Reading a minibinder interface on a response regulator

The target comes from a Rhizobiaceae response regulator with CheY-like receiver, AAA-type ATPase and DNA-binding domains, and may represent just one domain.

Target sequence: MLTNVTRRRLATEAMNQRVMIVEDEFLIALDVAETIEAMGLKVAGFANARKHALALAAYADIALVDVNLSDGRTGPEIGRELAEQYGITVVFMTGNPDDVEAGVKGSLGVLTKPVMPDVVEKTIDYAVANRLGGMAIVPRELKVFPQNH

Starting minibinder: LEELIRRGEKQAEEMREFIEEPAAGATSRNEEEIVEDLEEALEDFLDRFEEAVREEIERERRQ

Computed backbone of the complex, before any changes:
Amino acid sequence: MLTNVTRRRLATEAMNQRVMIVEDEFLIALDVAETIEAMGLKVAGFANARKHALALAAYADIALVDVNLSDGRTGPEIGRELAEQYGITVVFMTGNPDDVEAGVKGSLGVLTKPVMPDVVEKTIDYAVANRLGGMAIVPRELKVFPQNH
Amino acid sequence: LEELIRRGEKQAEEMREFIEEPAAGATSRNEEEIVEDLEEALEDFLDRFEEAVREEIERERRQ
């Protein structure tokens, strides 16, 4: 059982989680950011390319990563680097879930676009709980990869 | 249109504040490189913001 001090620390850490948005469609990124901020969390920034995502990685805990960016299908490689090198919890967004196989190491899962605000909210709640060792309901819209670590 | 501008300006300001966080005084070489890349990311965000506003103005004129 966690002590009261430990529980308060975990709740404080949940509210301090920061989410990076890697998405080249401006209005989608803006909508996602508003949902995250309405939850009381902080947006770590916006990236539409690998260079900018890596620059933001030092300040982010969770990343929502579009599979297809303006420079091609670079999202999976970006997500892998964020997860493996920075310990970031990665969730992909895609118009075609077949583009992201259950072999993207370190990623939490994938959402199919269009992603509604309530789905973003549930997914971020789950990602935060996953990072902090808590319990949360897995959103039915999130295709969770079989590797549970 | 006006809502799009308000939303985009809010996010741009938050990114700017993130880059301009109070510093303890010393900056490592790695931090300076990261700040430069973040400034580029903000510029890219602002360019996309301006483009989105332009497209919304054009869309409204066609209606």

The site spans helices and loops. It includes the target's aromatic F26, F46 and Y59, nonpolar L30, A55 and L56, acidic D31, E34 and E37, and polar K51 and H52. The binder faces it with two helices.

All structures are computed, and every effect comes from comparing predicted interfaces, with nothing measured. Each trial swaps binder residues in the current lead, initially the starting design.

Problem 1. In the binder's second helix, E40 forms a salt bridge with target K51, and F45 rests against target F26 and F46. Is E40Q/F45I predicted to be a stronger binder?

Solution. No, far weaker, and the model cannot place it reliably. Losing a charge pair, an aromatic ring or both could explain this.

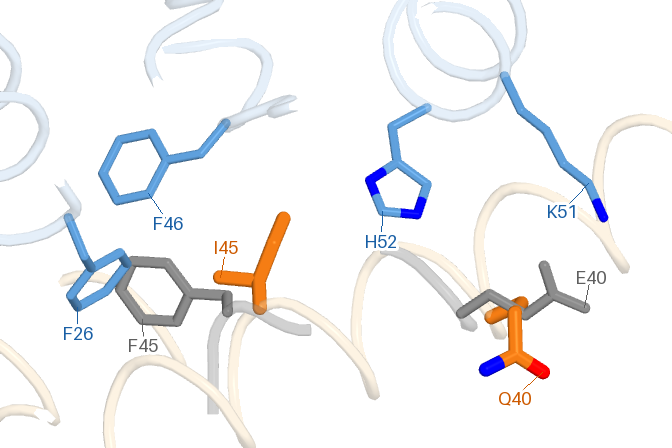
F45I and E40Q near target F26, F46, K51 and H52, with old side chains gray, new ones orange and target residues blue. Only one of the repeated predictions is pictured each time, with dashes for its possible hydrogen bonds; only those that persist from model to model count as bonds in the text.

Problem 2. Along that helix, L38 touches target A55, L56 and Y59, and A41 meets H52. R48 lies against target F26 and hydrogen-bonds to the E23 and D24 backbone. Would L38V/A41V/R48H improve on the current lead?

Solution. No, it is a lateral change in the prediction, and is not kept. V38 retains only Y59, but V41 adds L56. H48 stays on F26 and, like binder D44, hydrogen-bonds to target N48. Gains plausibly offset losses.

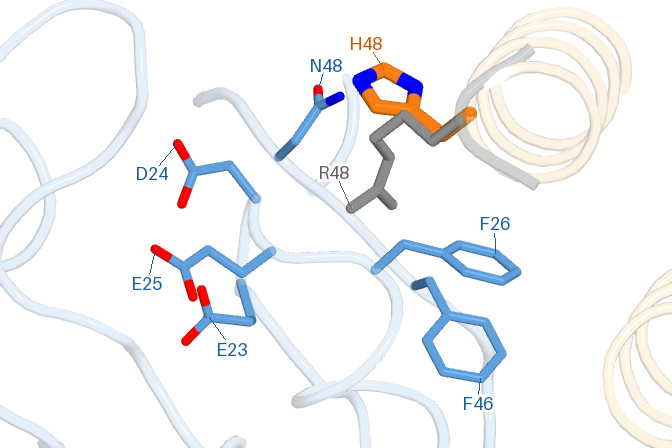
R48H beside target D24, F26 and N48.

Problem 3. In the first helix, R7 lies against target L30 and pairs with D31 and E34, while K10 pairs with E37. In the second, D44 touches target H52. Does R7H/K10N/D44Q hold on more tightly?

Solution. Seemingly not; its predicted grip loosens, and its position becomes uncertain. Removing two positive charges facing an acidic patch is a likely cause.

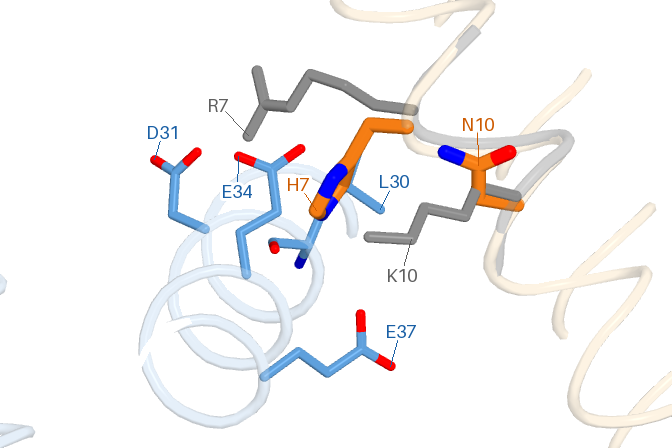
R7H and K10N, overlaid on the earlier pose, near target D31, E34 and E37.

Problem 4. Binder R7 and E40 form salt bridges with the target, and first-helix F18 contacts target Y59. Should R7H/F18L/E40Q be considered a downgrade?

Solution. Yes, a predicted downgrade, with no dependable binding arrangement. Charge pairs are removed from both helices, which may matter, though the effect of F18L cannot be separated.

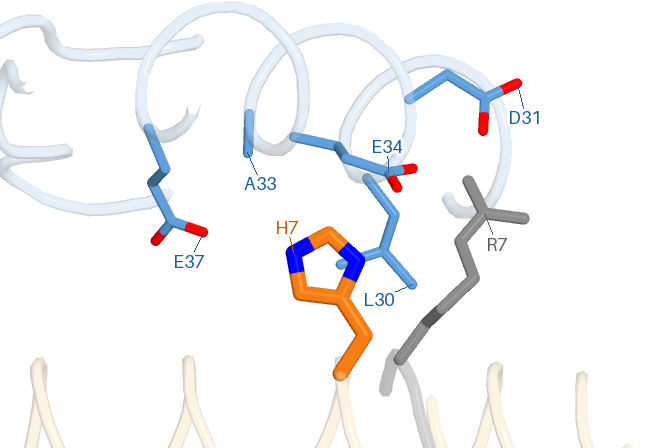
R7H beside target L30, D31 and E34.

Problem 5. First-helix M15 touches target F46, while second-helix F49 and A52 flank target F26. Should we expect M15R/F49L/A52M to leave binding intact, or change it?

Solution. Expect a large change for the worse, and no trustworthy pose. A charge beside F46 or reshaped packing around F26 might disrupt these nonpolar contacts.

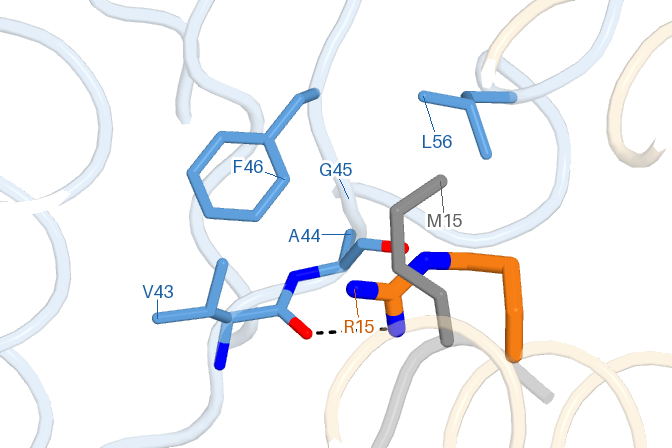
M15R near target V43, F46 and L56.

Problem 6. Binder K10 pairs with target E37, first-helix E14 sits near that same negative charge, and A52 touches target F26. How does K10Q/E14L/A52G fare?

Solution. It is predicted to fare worse, without settling into a clear position. Any relief of repulsion may be outweighed by the lost salt bridge, or by glycine, which removes a methyl group and tends to destabilize helices.

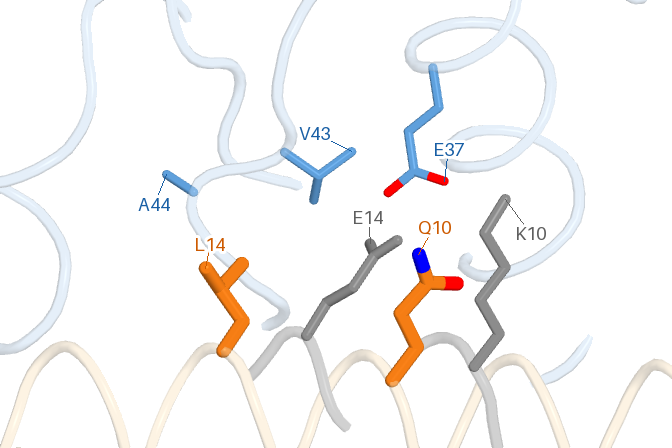
E14L and K10Q near target E37, V43 and A44.

Problem 7. Binder F45 and F49 both contact target F26, and F45 also reaches F46. Is F45M/F49Y a stronger binder in the model?

Solution. No, it is weaker, and its placement is unreliable. Methionine lacks a flat ring and tyrosine adds a polar hydroxyl, so either could fit this patch less well.

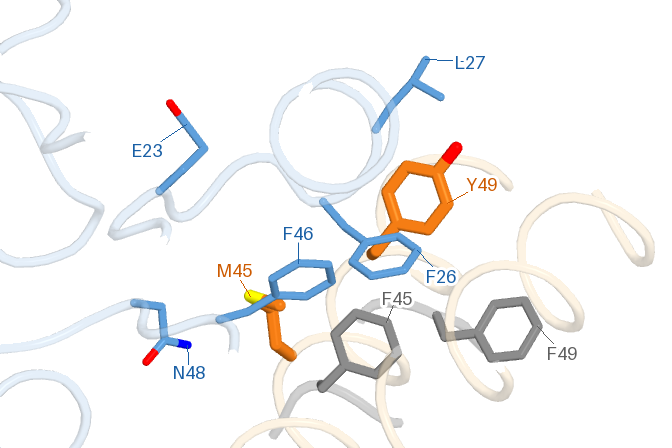
F45M and F49Y near target F26, L27 and F46.

Problem 8. Binder R7 engages target L30, D31 and E34, A41 meets H52, and F49 meets F26. Would replacing the current lead with R7Q/A41N/F49V be an improvement?

Solution. No, the prediction is a major setback, with no convincing pose. Besides removing a charge and a ring, these swaps put asparagine and valine into a helix, which neither favors. Any of this could contribute.

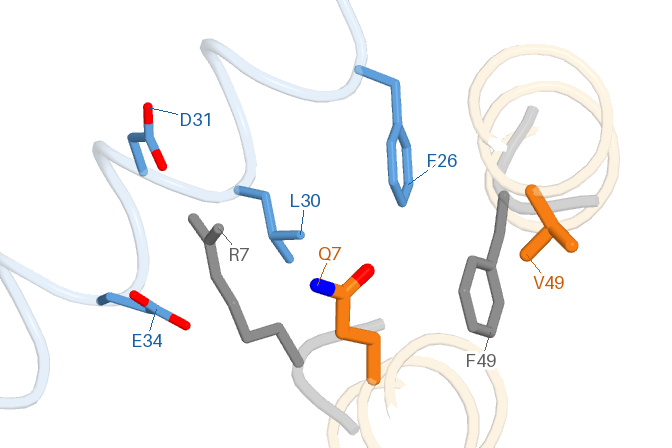
R7Q and F49V, overlaid on the earlier pose, near target F26, L30, D31 and E34.

Problem 9. Binder F18 rests on target Y59, and F45 on target F26 and F46. Does F18Q/F45I grip more tightly?

Solution. Seemingly not; the modelled hold weakens and the arrangement is unclear. F45I now appears in two weaker variants, which casts suspicion on it, although polar Q18 may also suit Y59 poorly.

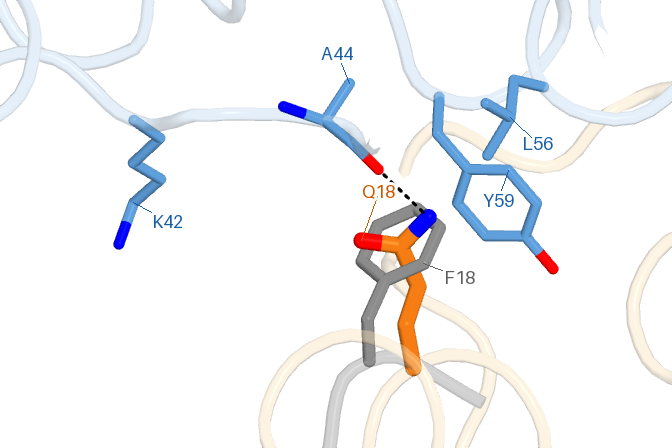
F18Q near target L56 and Y59.

Problem 10. First-helix E21 has no stable target contact, while D44 touches target H52 and F49 touches F26. Is E21H/D44N/F49E a downgrade?

Solution. Yes, a steep predicted downgrade, and the model finds no pose it trusts. Glutamate at position 49 is the likeliest culprit, since it would bring negative charge to a nonpolar ring near acidic target residues.

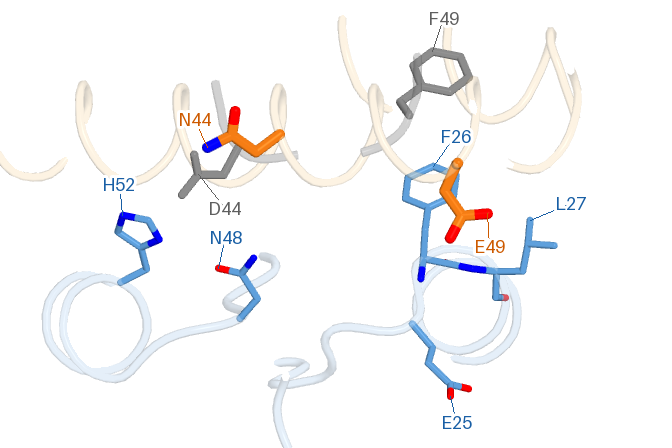
D44N and F49E, overlaid on the earlier pose, near target E25, F26, N48 and H52.

Problem 11. Binder E14 lies close to the like-charged target E37, and F18 contacts target Y59. Should we expect E14Q/F18L to preserve binding, or change it?

Solution. Expect a change for the better, and this becomes the current lead. Q14 hydrogen-bonds to E37, L18 keeps Y59, and binder E40 gains contact with target H52. Turning repulsion into a hydrogen bond plausibly helps, though neither swap is tested alone. The loss in trial 4 now seems more likely to stem from R7H or E40Q.

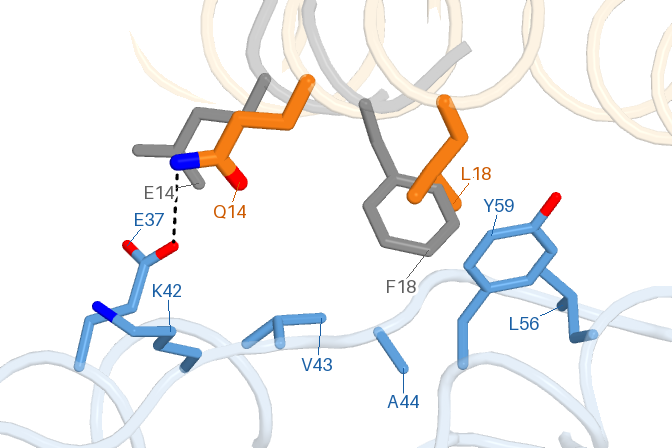
F18L and E14Q near target E37, L56 and Y59.

Problem 12. Binder R7 touches target L30 and pairs with D31 and E34. First-helix Q11 touches L30 and F46 and hydrogen-bonds to E37, while F49 meets F26. How does R7I/Q11M/F49M compare with the current lead?

Solution. It fares worse in the prediction. I7 still touches L30 and E34, M11 reaches A33, E37, V43 and F46, and M49 keeps F26. Binder F45 gains L30, but M15 loses F46. The added packing apparently cannot replace the lost polar bonds and ring.

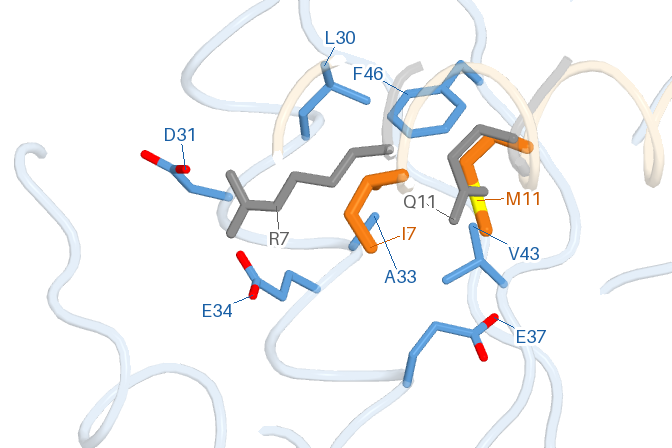
Q11M and R7I near target L30, E34, E37 and F46.

Problem 13. Binder R7 bridges to target D31 and E34 beside L30. R48 hydrogen-bonds to the D24 backbone and, like F49, touches target F26. Is R7L/R48A/F49L predicted to bind more strongly?

Solution. No, more weakly. L7 retains only L30, A48 and L49 still meet F26, and binder M15 again loses F46. The arginines' polar bonds probably matter, though the smaller side chain at 49 may share the blame.

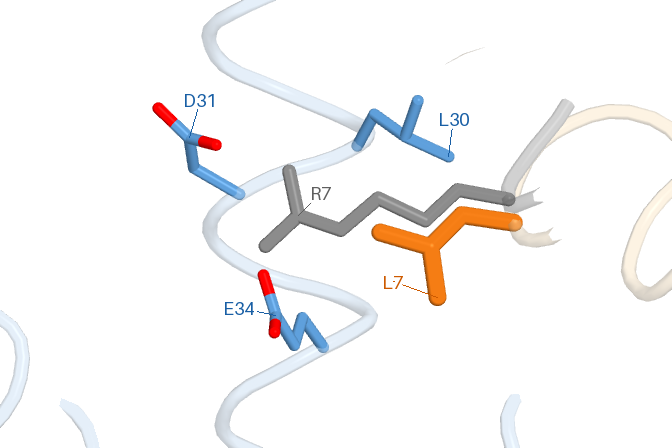
R7L beside target L30, D31 and E34.

Problem 14. Binder Q11 touches target L30 and F46 and hydrogen-bonds to E37, while S28, in the connecting loop, has no lasting target contact. Would Q11F/S28G be an improvement?

Solution. No, the model shows a lateral change, so the current lead stays. F11 spreads across L30, A33, E34, E37, V43 and F46, and G28 makes no steady contact. Binder K10 gains a salt bridge with E34, while binder I34 loses target A55. Broader packing may simply balance the lost hydrogen bond.

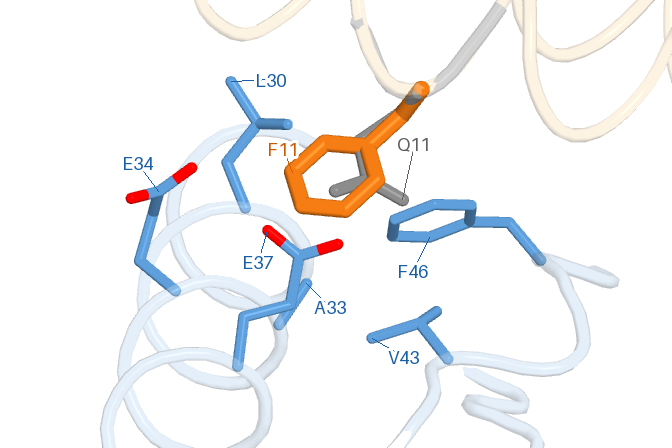
Q11F amid target L30, A33, E34, E37, V43 and F46.

Problem 15. At the end of the first helix, E21 has no consistent target contact and P22 only grazes target Y59. Second-helix D37 rests against target K51. Does E21F/P22A/D37N hold on more tightly?

Solution. Seemingly yes, with a much tighter predicted grip, and it becomes the current lead. F21 now lies against Y59, which binder L38 no longer touches. A22 still only brushes Y59, and N37 keeps K51. The new aromatic contact may help, as may replacing proline in a helix, but no swap can be credited alone.

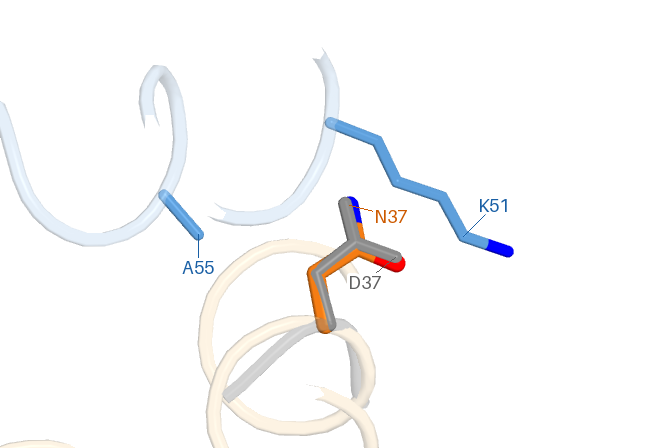
D37N beside target K51 and A55.

Problem 16. Binder E9 and E33, in the first and second helices respectively, lack steady target contacts, and D44 only skims target N48 and H52. Should E9N/E33R/D44S count as a downgrade?

Solution. Yes, a predicted downgrade. N9 and R33 make no lasting contact, S44 hydrogen-bonds to N48, binder R48 gains packing against D24, and E40 loses H52. These contacts do not clearly explain the decline.

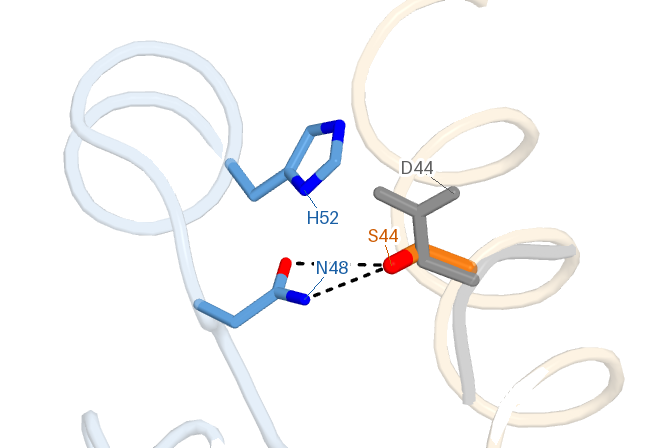
D44S beside target N48 and H52.

The best design overall comes from trial 15 and carries E14Q/F18L/E21F/P22A/D37N. It is predicted to bind far better than the start, with a confidently modelled interface.

Final sequence: LEELIRRGEKQAEQMRELIEFAAAGATSRNEEEIVENLEEALEDFLDRFEEAVREEIERERRQ

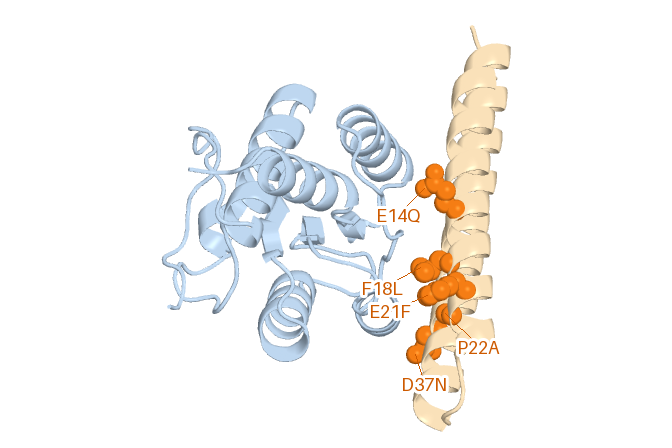
The final complex, with the target pale blue, the binder pale orange and side chains changed from the start as orange spheres.

What does this target want? Because swaps always come in groups, the lessons about single positions are inferences. Along the target's acidic helix, the predictions favor positive R7 and K10 facing E34 and E37, with neutral Q14 hydrogen-bonding to E37. Position 11 accommodates glutamine or phenylalanine.

Around target F26 and F46, they favor nonpolar packing from binder M15, F45, F49 and A52. R48 adds a backbone hydrogen bond, though a variant with histidine there does about as well. Target Y59 is best served by L18 and aromatic F21, with alanine at 22. Binder I34, L38 and A41 supply nonpolar contacts to A55, L56 and H52, while acidic E40 and neutral N37 meet K51.

The predictions argue against replacing R7, K10, E40, F45 or F49, since every variant that does so is computed to be weaker. They also suggest avoiding negative charge beside target E37 and new charges against the aromatic patch.